# Editing a nanobody against an Enterococcus faecalis lipoprotein

The target was an Ltp family lipoprotein from Enterococcus faecalis.

Target sequence: MEYTNAKIKAEEYINHSSFSKISLYKQLQYEKFSDEAANFAVENISTNWNKQAVNKAKEYMESMDISKEKLKDQLLYEGFTDSEITYALNNI

Starting nanobody, numbered sequentially: EVQLVESGGGLVQAGGSLRLSCVASGIDISDDELAWYRQPPGNERDWVATIYKVLKQYADSVKGRFTVSRDNAKNTLYLQMNSLEPEDTATYYCWDEDELIWGQGTLVTVSS

Co-folded model of the target and the binder:
Amino acid sequence: MEYTNAKIKAEEYINHSSFSKISLYKQLQYEKFSDEAANFAVENISTNWNKQAVNKAKEYMESMDISKEKLKDQLLYEGFTDSEITYALNNI
Amino acid sequence: EVQLVESGGGLVQAGGSLRLSCVASGIDISDDELAWYRQPPGNERDWVATIYKVLKQYADSVKGRFTVSRDNAKNTLYLQMNSLEPEDTATYYCWDEDELIWGQGTLVTVSS
């Protein structure tokens, strides 16, 4: 029940915004899901984490006058992995 | 005062295993976001693995071979490295994202 509810909530979040895996995990903890339920949700959600990084990068580019190097720093702050960031910077 | 100290590096043959430790002093690393990075000779520092609570993430190059873990009672972060390859040769660093501190590094050399 809690595990399934955490996954449903995670899906709701990614339908409205873009997240790294760890930022979504932290959002589920804000919702008071257990560590294990939050982990289940982010490990079993059907999403492309590279695409999430691309989408977050585009959000920054649309809202800010931002250099590529500063964009890399922002994606690191958001919790994306190095491979996701590399993918994002190559696909914007 | 506050420091992270890595140990467990050394020379190992390809296919071998090593276990790295990172002991924290001056801070409590329980519930911190912790990571392992590595710097191959002459290259930039690359992300290897992250642990936060029960969530673990790995670089694609090490998935299935490396395992990150922690022992909060010992205030210690671990990296179990199996099926080592020459490409894993690097200085390995631990990183505490919450405290923004690096360890001093431990050298791993994998010979063919």

Every structure and outcome here is a computed prediction, and none was measured in a lab.

## CDR1 and CDR2 at the target's I22 and Y25

The first design was E33Y, in CDR1, where the glutamate packed on the target's I22 and formed a salt bridge with its K26. Relative to the starting nanobody, predicted binding deteriorated. Tyrosine kept the I22 contact but apparently offered nothing to replace the bridge.

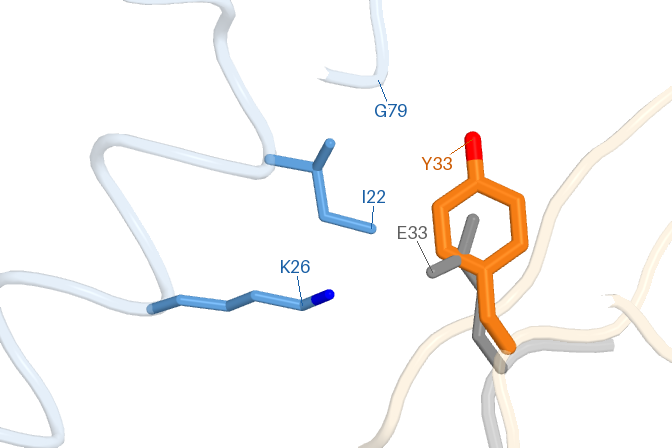
E33Y near target I22, K26 and G79, with the old side chain gray, the new one orange and target residues blue. These views use one predicted model apiece and draw its polar contacts as dashes; the discussion ignores those that don't recur across predictions.

L55S replaced a CDR2 leucine that lay against the target's K21, I22 and Y25. Modelled binding was far weaker than the starting design's. No reliable pose emerged, perhaps because serine is too small and polar to cover that greasy patch.

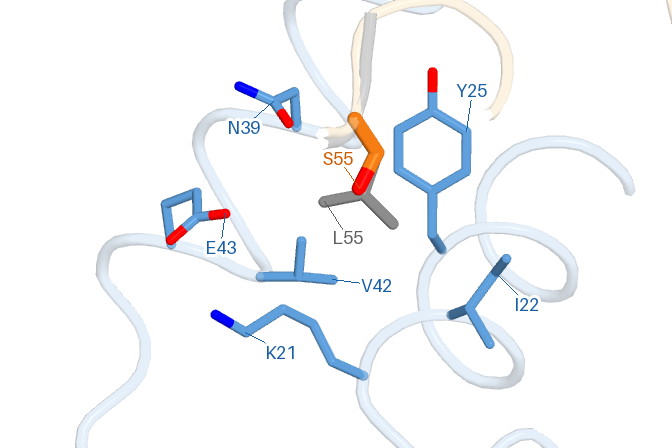
L55S laid onto the earlier pose, near target K21, I22 and Y25.

K53W changed a CDR2 lysine resting on the target's Y25 and D35. The prediction was a much worse binder. The nanobody could not be placed with confidence, and the broad indole may have been hard to accommodate.

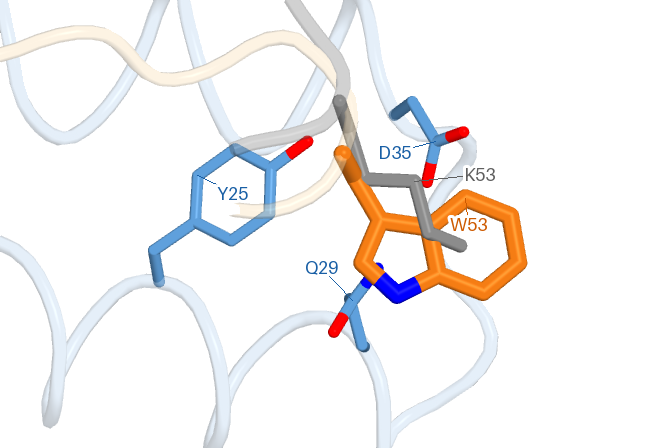
K53W near target Y25, Q29 and D35.

K53R/K56Y changed the same lysine and another that grazed the target's E43. Predicted recognition was poorer than with the current lead, still the starting nanobody. R53 kept the packing and added a salt bridge to target D35, while Y56 found no steady partner. Either edit could have been responsible.

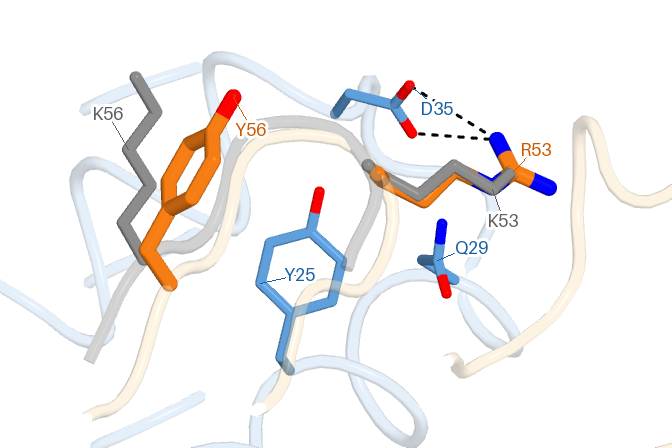
K53R/K56Y with target Y25, Q29 and D35.

## Position 100 in CDR3

L100R replaced a leucine with no lasting target contact. The edit had essentially no effect on computed binding. Arginine found no partner either, which probably explains the tie.

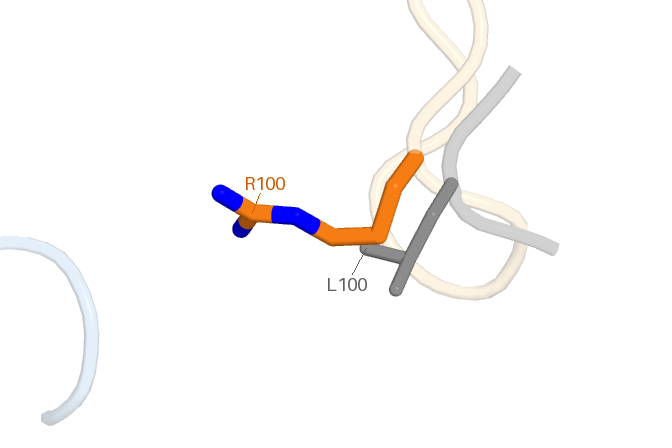
L100R, with no target residue close enough to draw.

## CDR2 along the target's helices

K53S/V54L changed neighbors that both touched the target's Y25 and D35, with the valine also reaching N39. The pair appeared beneficial to predicted binding and became the current lead. S53 hydrogen-bonded to target Y25 and D35. L54 made a backbone hydrogen bond to Y25 and packed on D35, E36 and N39, suggesting a snugger loop, though neither edit was tested alone.

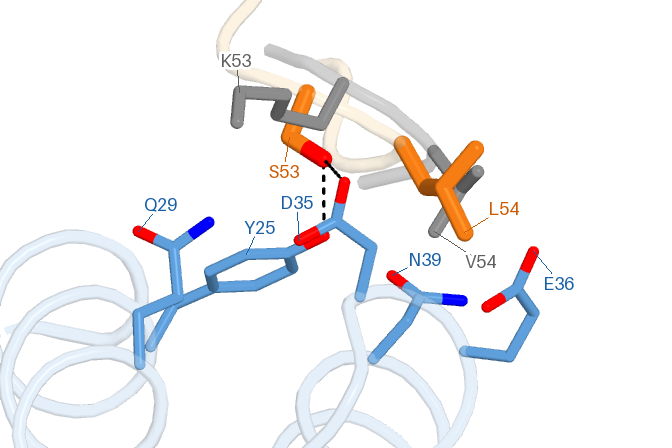
K53S/V54L with target Y25, D35, E36 and N39.

L55N/Q57S replaced the leucine on target K21, I22 and Y25, and a glutamine now touching I22 and T81. Against the current lead, predicted binding fell sharply. There was no dependable pose. Lost nonpolar cover at 55 would echo L55S, but Q57S may have contributed.

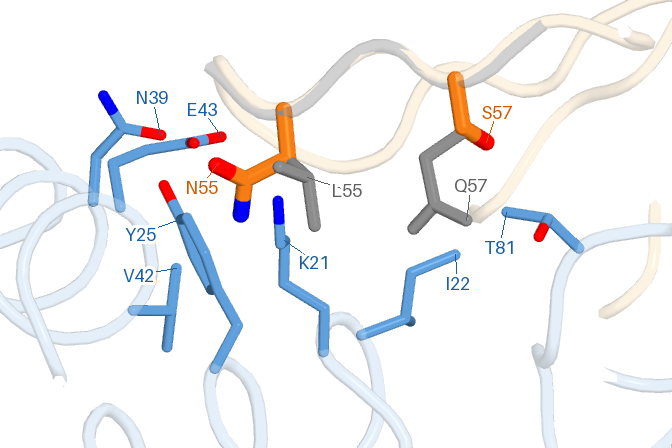
L55N/Q57S laid onto the earlier pose, near target I22, Y25 and T81.

L55M/A59Y changed that leucine again, plus an alanine that brushed the target's D82. Modelled binding was much weaker than the current lead's. Again the complex did not settle. Methionine is nonpolar, so its shape may have mattered, or the added bulk at 59.

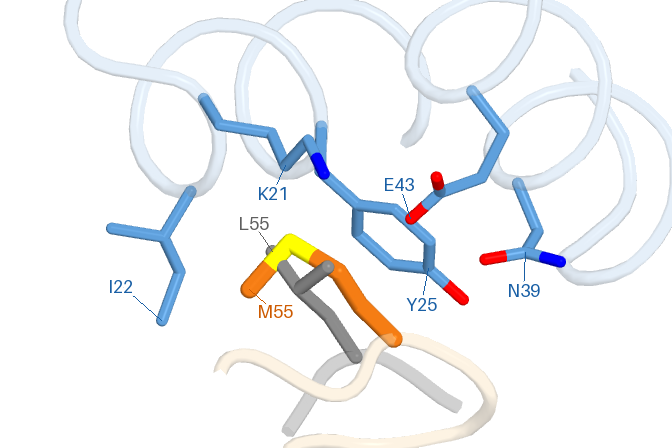
L55M near target K21, I22 and Y25.

S53Y removed the serine that hydrogen-bonded to the target's Y25 and D35. The prediction showed no real change in binding. Tyrosine packed on both residues, so those hydrogen bonds seemed replaceable. Size alone was therefore an incomplete explanation for K53W, although that edit had been made beside V54.

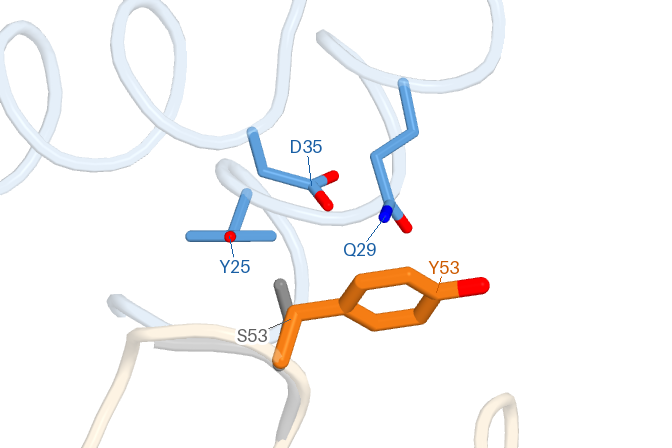
S53Y with target Y25, Q29 and D35.

T50S/Y58I changed two CDR2 residues, a threonine skimming the target's I22 and a tyrosine with no steady target contact. Predicted recognition was poorer than with the current lead. Neither replacement engaged the target, and the contacts did not explain the drop.

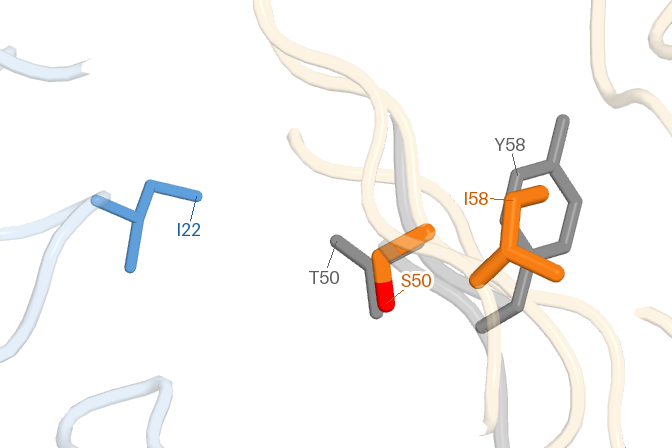
T50S/Y58I with target I22.

## Positions 33, 54 and 55 and their surroundings

E33W/Q57N replaced the glutamate on target I22 and K26, and the glutamine on I22 and T81. The pair weakened computed binding. W33 spread over target I22, K26, E78 and G79, while N57 kept only T81. The binder's D98 took over the K26 salt bridge, but the broader contact apparently did not offset the cost of one or both edits.

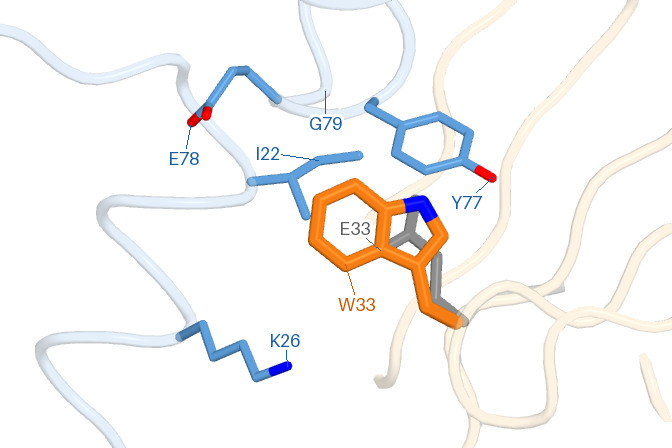
E33W with target I22, K26, E78 and G79.

L54T replaced the leucine that packed on the target's D35, E36 and N39 and bonded to Y25 through its backbone. It appeared strongly detrimental to predicted binding. Threonine hydrogen-bonded to Y25 but lost the packing, suggesting that nonpolar reach mattered here.

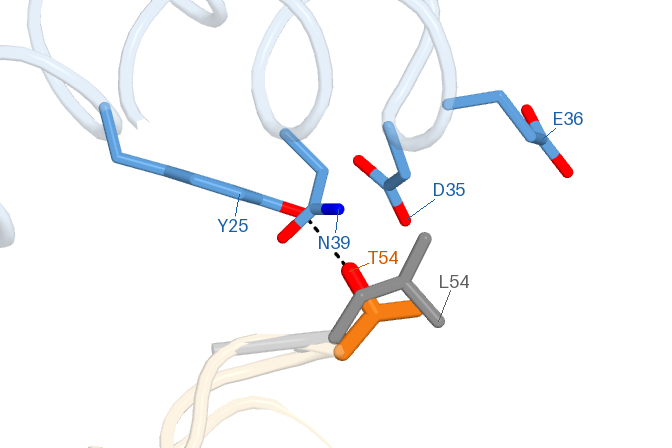
L54T with target Y25, D35, E36 and N39.

E33I/E97I removed the glutamate on target I22 and K26, and a CDR3 glutamate resting on Y77. Predicted binding improved, making this the current lead. I33 packed on target I22, while I97 only grazed L76. Elsewhere, the binder's Y37 gained a hydrogen bond to D82, its Y52 regained I22 and its L55 reached E43. Shedding negative charge may have suited this acidic target, but the credit could not be divided.

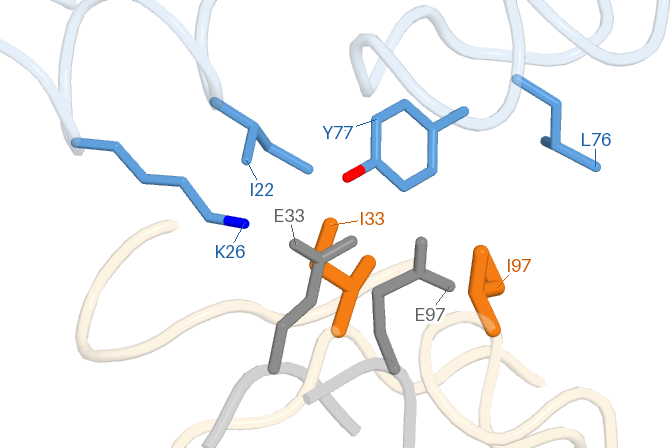
E33I/E97I with target I22, K26, L76 and Y77.

I33E/L55F restored glutamate where isoleucine touched the target's I22, and replaced the leucine now spanning K21, I22, Y25, V42 and E43. Modelled binding was far weaker than the current lead's. The K26 salt bridge returned, but F55 missed E43, and the binder's Y37 lost its bond to D82 and its W95 left L76. The ring, the restored charge or both may have shifted the fit.

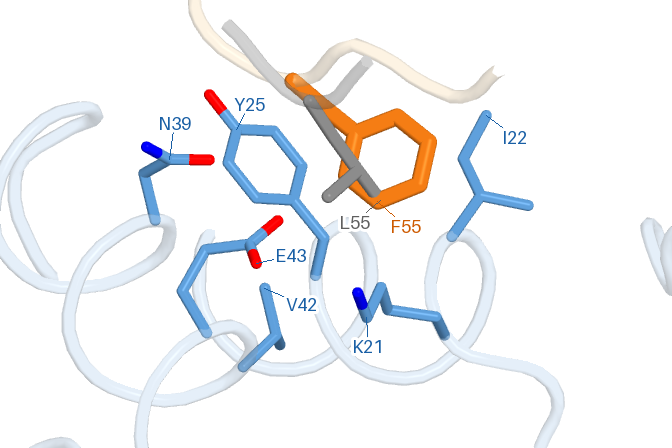
L55F with target K21, I22, Y25, V42 and E43.

L54E put an acid in place of the leucine lying on the target's D35, E36 and N39. The result was a much worse predicted binder. Glutamate only brushed target Y25 and N39, and was probably repelled by D35 and E36.

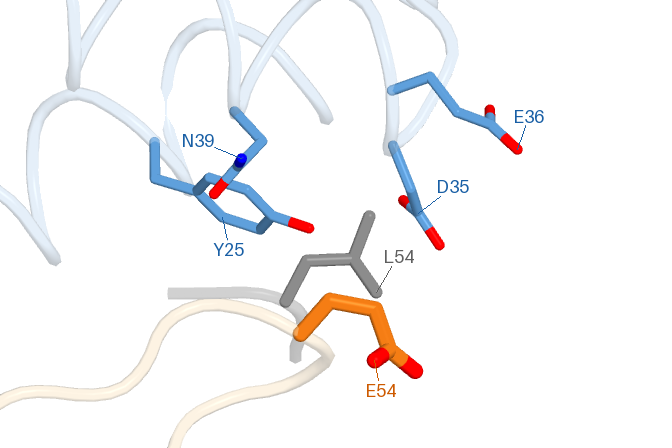
L54E with target Y25, D35, E36 and N39.

## CDR3 near the target's D73

L100W changed the CDR3 leucine that had no steady target contact. Predicted recognition improved, and this design became the current lead. Tryptophan packed on the target's D73, and the binder's D98 gained a salt bridge to K26. The broad ring may have supplied a packing surface that leucine and arginine had not.

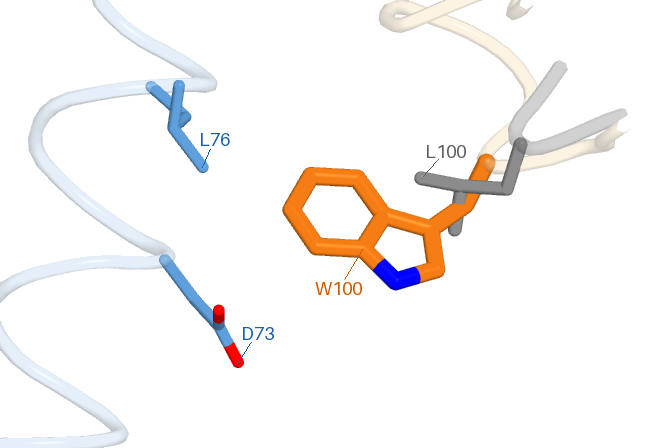
L100W with target D73 and L76.

## The loops facing the target's Y25 and E43

I33T/L55Y replaced the isoleucine now on target I22 and K26, and the leucine spanning K21, I22, Y25, V42 and E43. The pair greatly weakened computed binding. T33 hydrogen-bonded to K26 and Y55 to E43, but the binder's Y52 lost target Q29 and its S53 lost the bond to Y25. The larger ring may have displaced CDR2, though I33T could also have contributed.

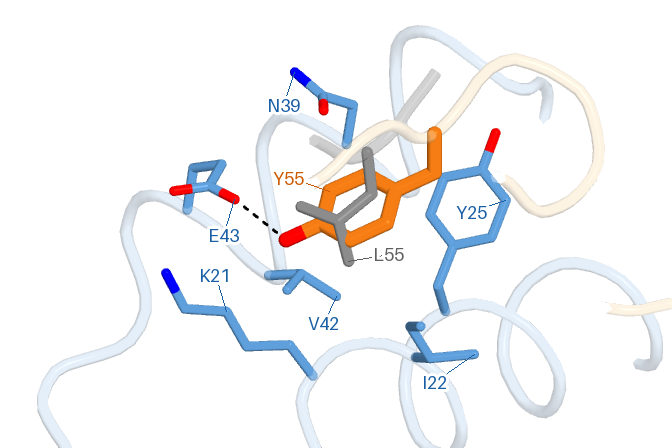
L55Y with target I22, Y25, N39 and E43.

L54I/L55N changed both CDR2 leucines, the first on target D35, E36 and N39, the second on the patch around I22. The pair appeared detrimental to predicted binding. I54 kept its packing but lost the backbone bond to Y25. N55 hydrogen-bonded to N39 and E43 while giving up K21, I22 and V42, probably a poor trade for nonpolar cover.

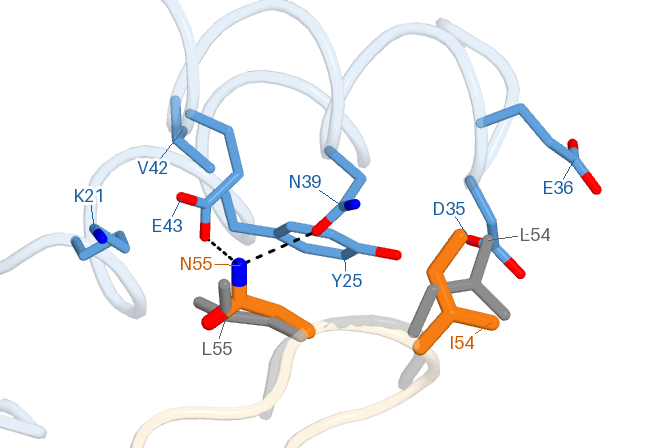
L54I/L55N with target Y25, D35, N39 and E43.

S53V replaced the serine bonded to the target's Y25 and D35. Predicted binding stayed about level with the current lead. Valine packed on both, although the binder's L54 backbone bond and D98 salt bridge disappeared. As with tyrosine, packing seemed an adequate substitute.

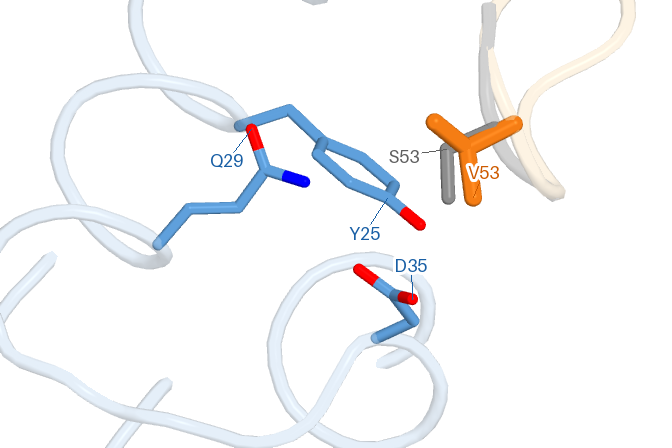
S53V with target Y25, Q29 and D35.

## What this target wants from a binder

The best design carried E33I/K53S/V54L/E97I/L100W. It had a confidently modelled interface and was predicted to bind far better than the start.

Final sequence: EVQLVESGGGLVQAGGSLRLSCVASGIDISDDILAWYRQPPGNERDWVATIYSLLKQYADSVKGRFTVSRDNAKNTLYLQMNSLEPEDTATYYCWDIDEWIWGQGTLVTVSS

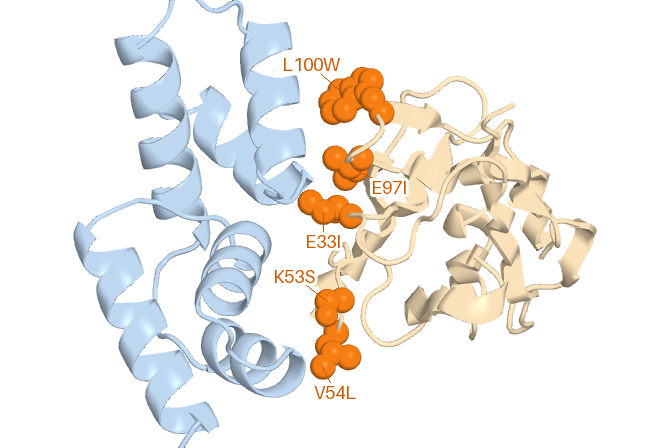
The final complex, with the target pale blue, the binder pale orange and changed side chains as orange spheres.

The predictions favored a CDR2 anchored by leucines. The binder's L55 covered the patch around target I22 and Y25, and every design replacing it fared worse, though only serine was tested alone. Its L54 lay along target D35, E36 and N39, where threonine or glutamate was very costly. Position 53 accepted serine, tyrosine or valine beside L54, while tryptophan fared badly in the starting design.

Around that core, the predictions favored isoleucines at binder positions 33 and 97, as a pair, and tryptophan at 100 against target D73. Designs with aromatics at 33 did worse. Binder Y52 on target Y25 and Q29, Y37 and W47 at D82, W95 on L76 and D98 at K26 completed the interface, but were never edited.

Overall, the predictions favored well-fitted nonpolar side chains. They argued against placing an acid beside target D35 and E36, and against giving up leucine packing for an extra hydrogen bond.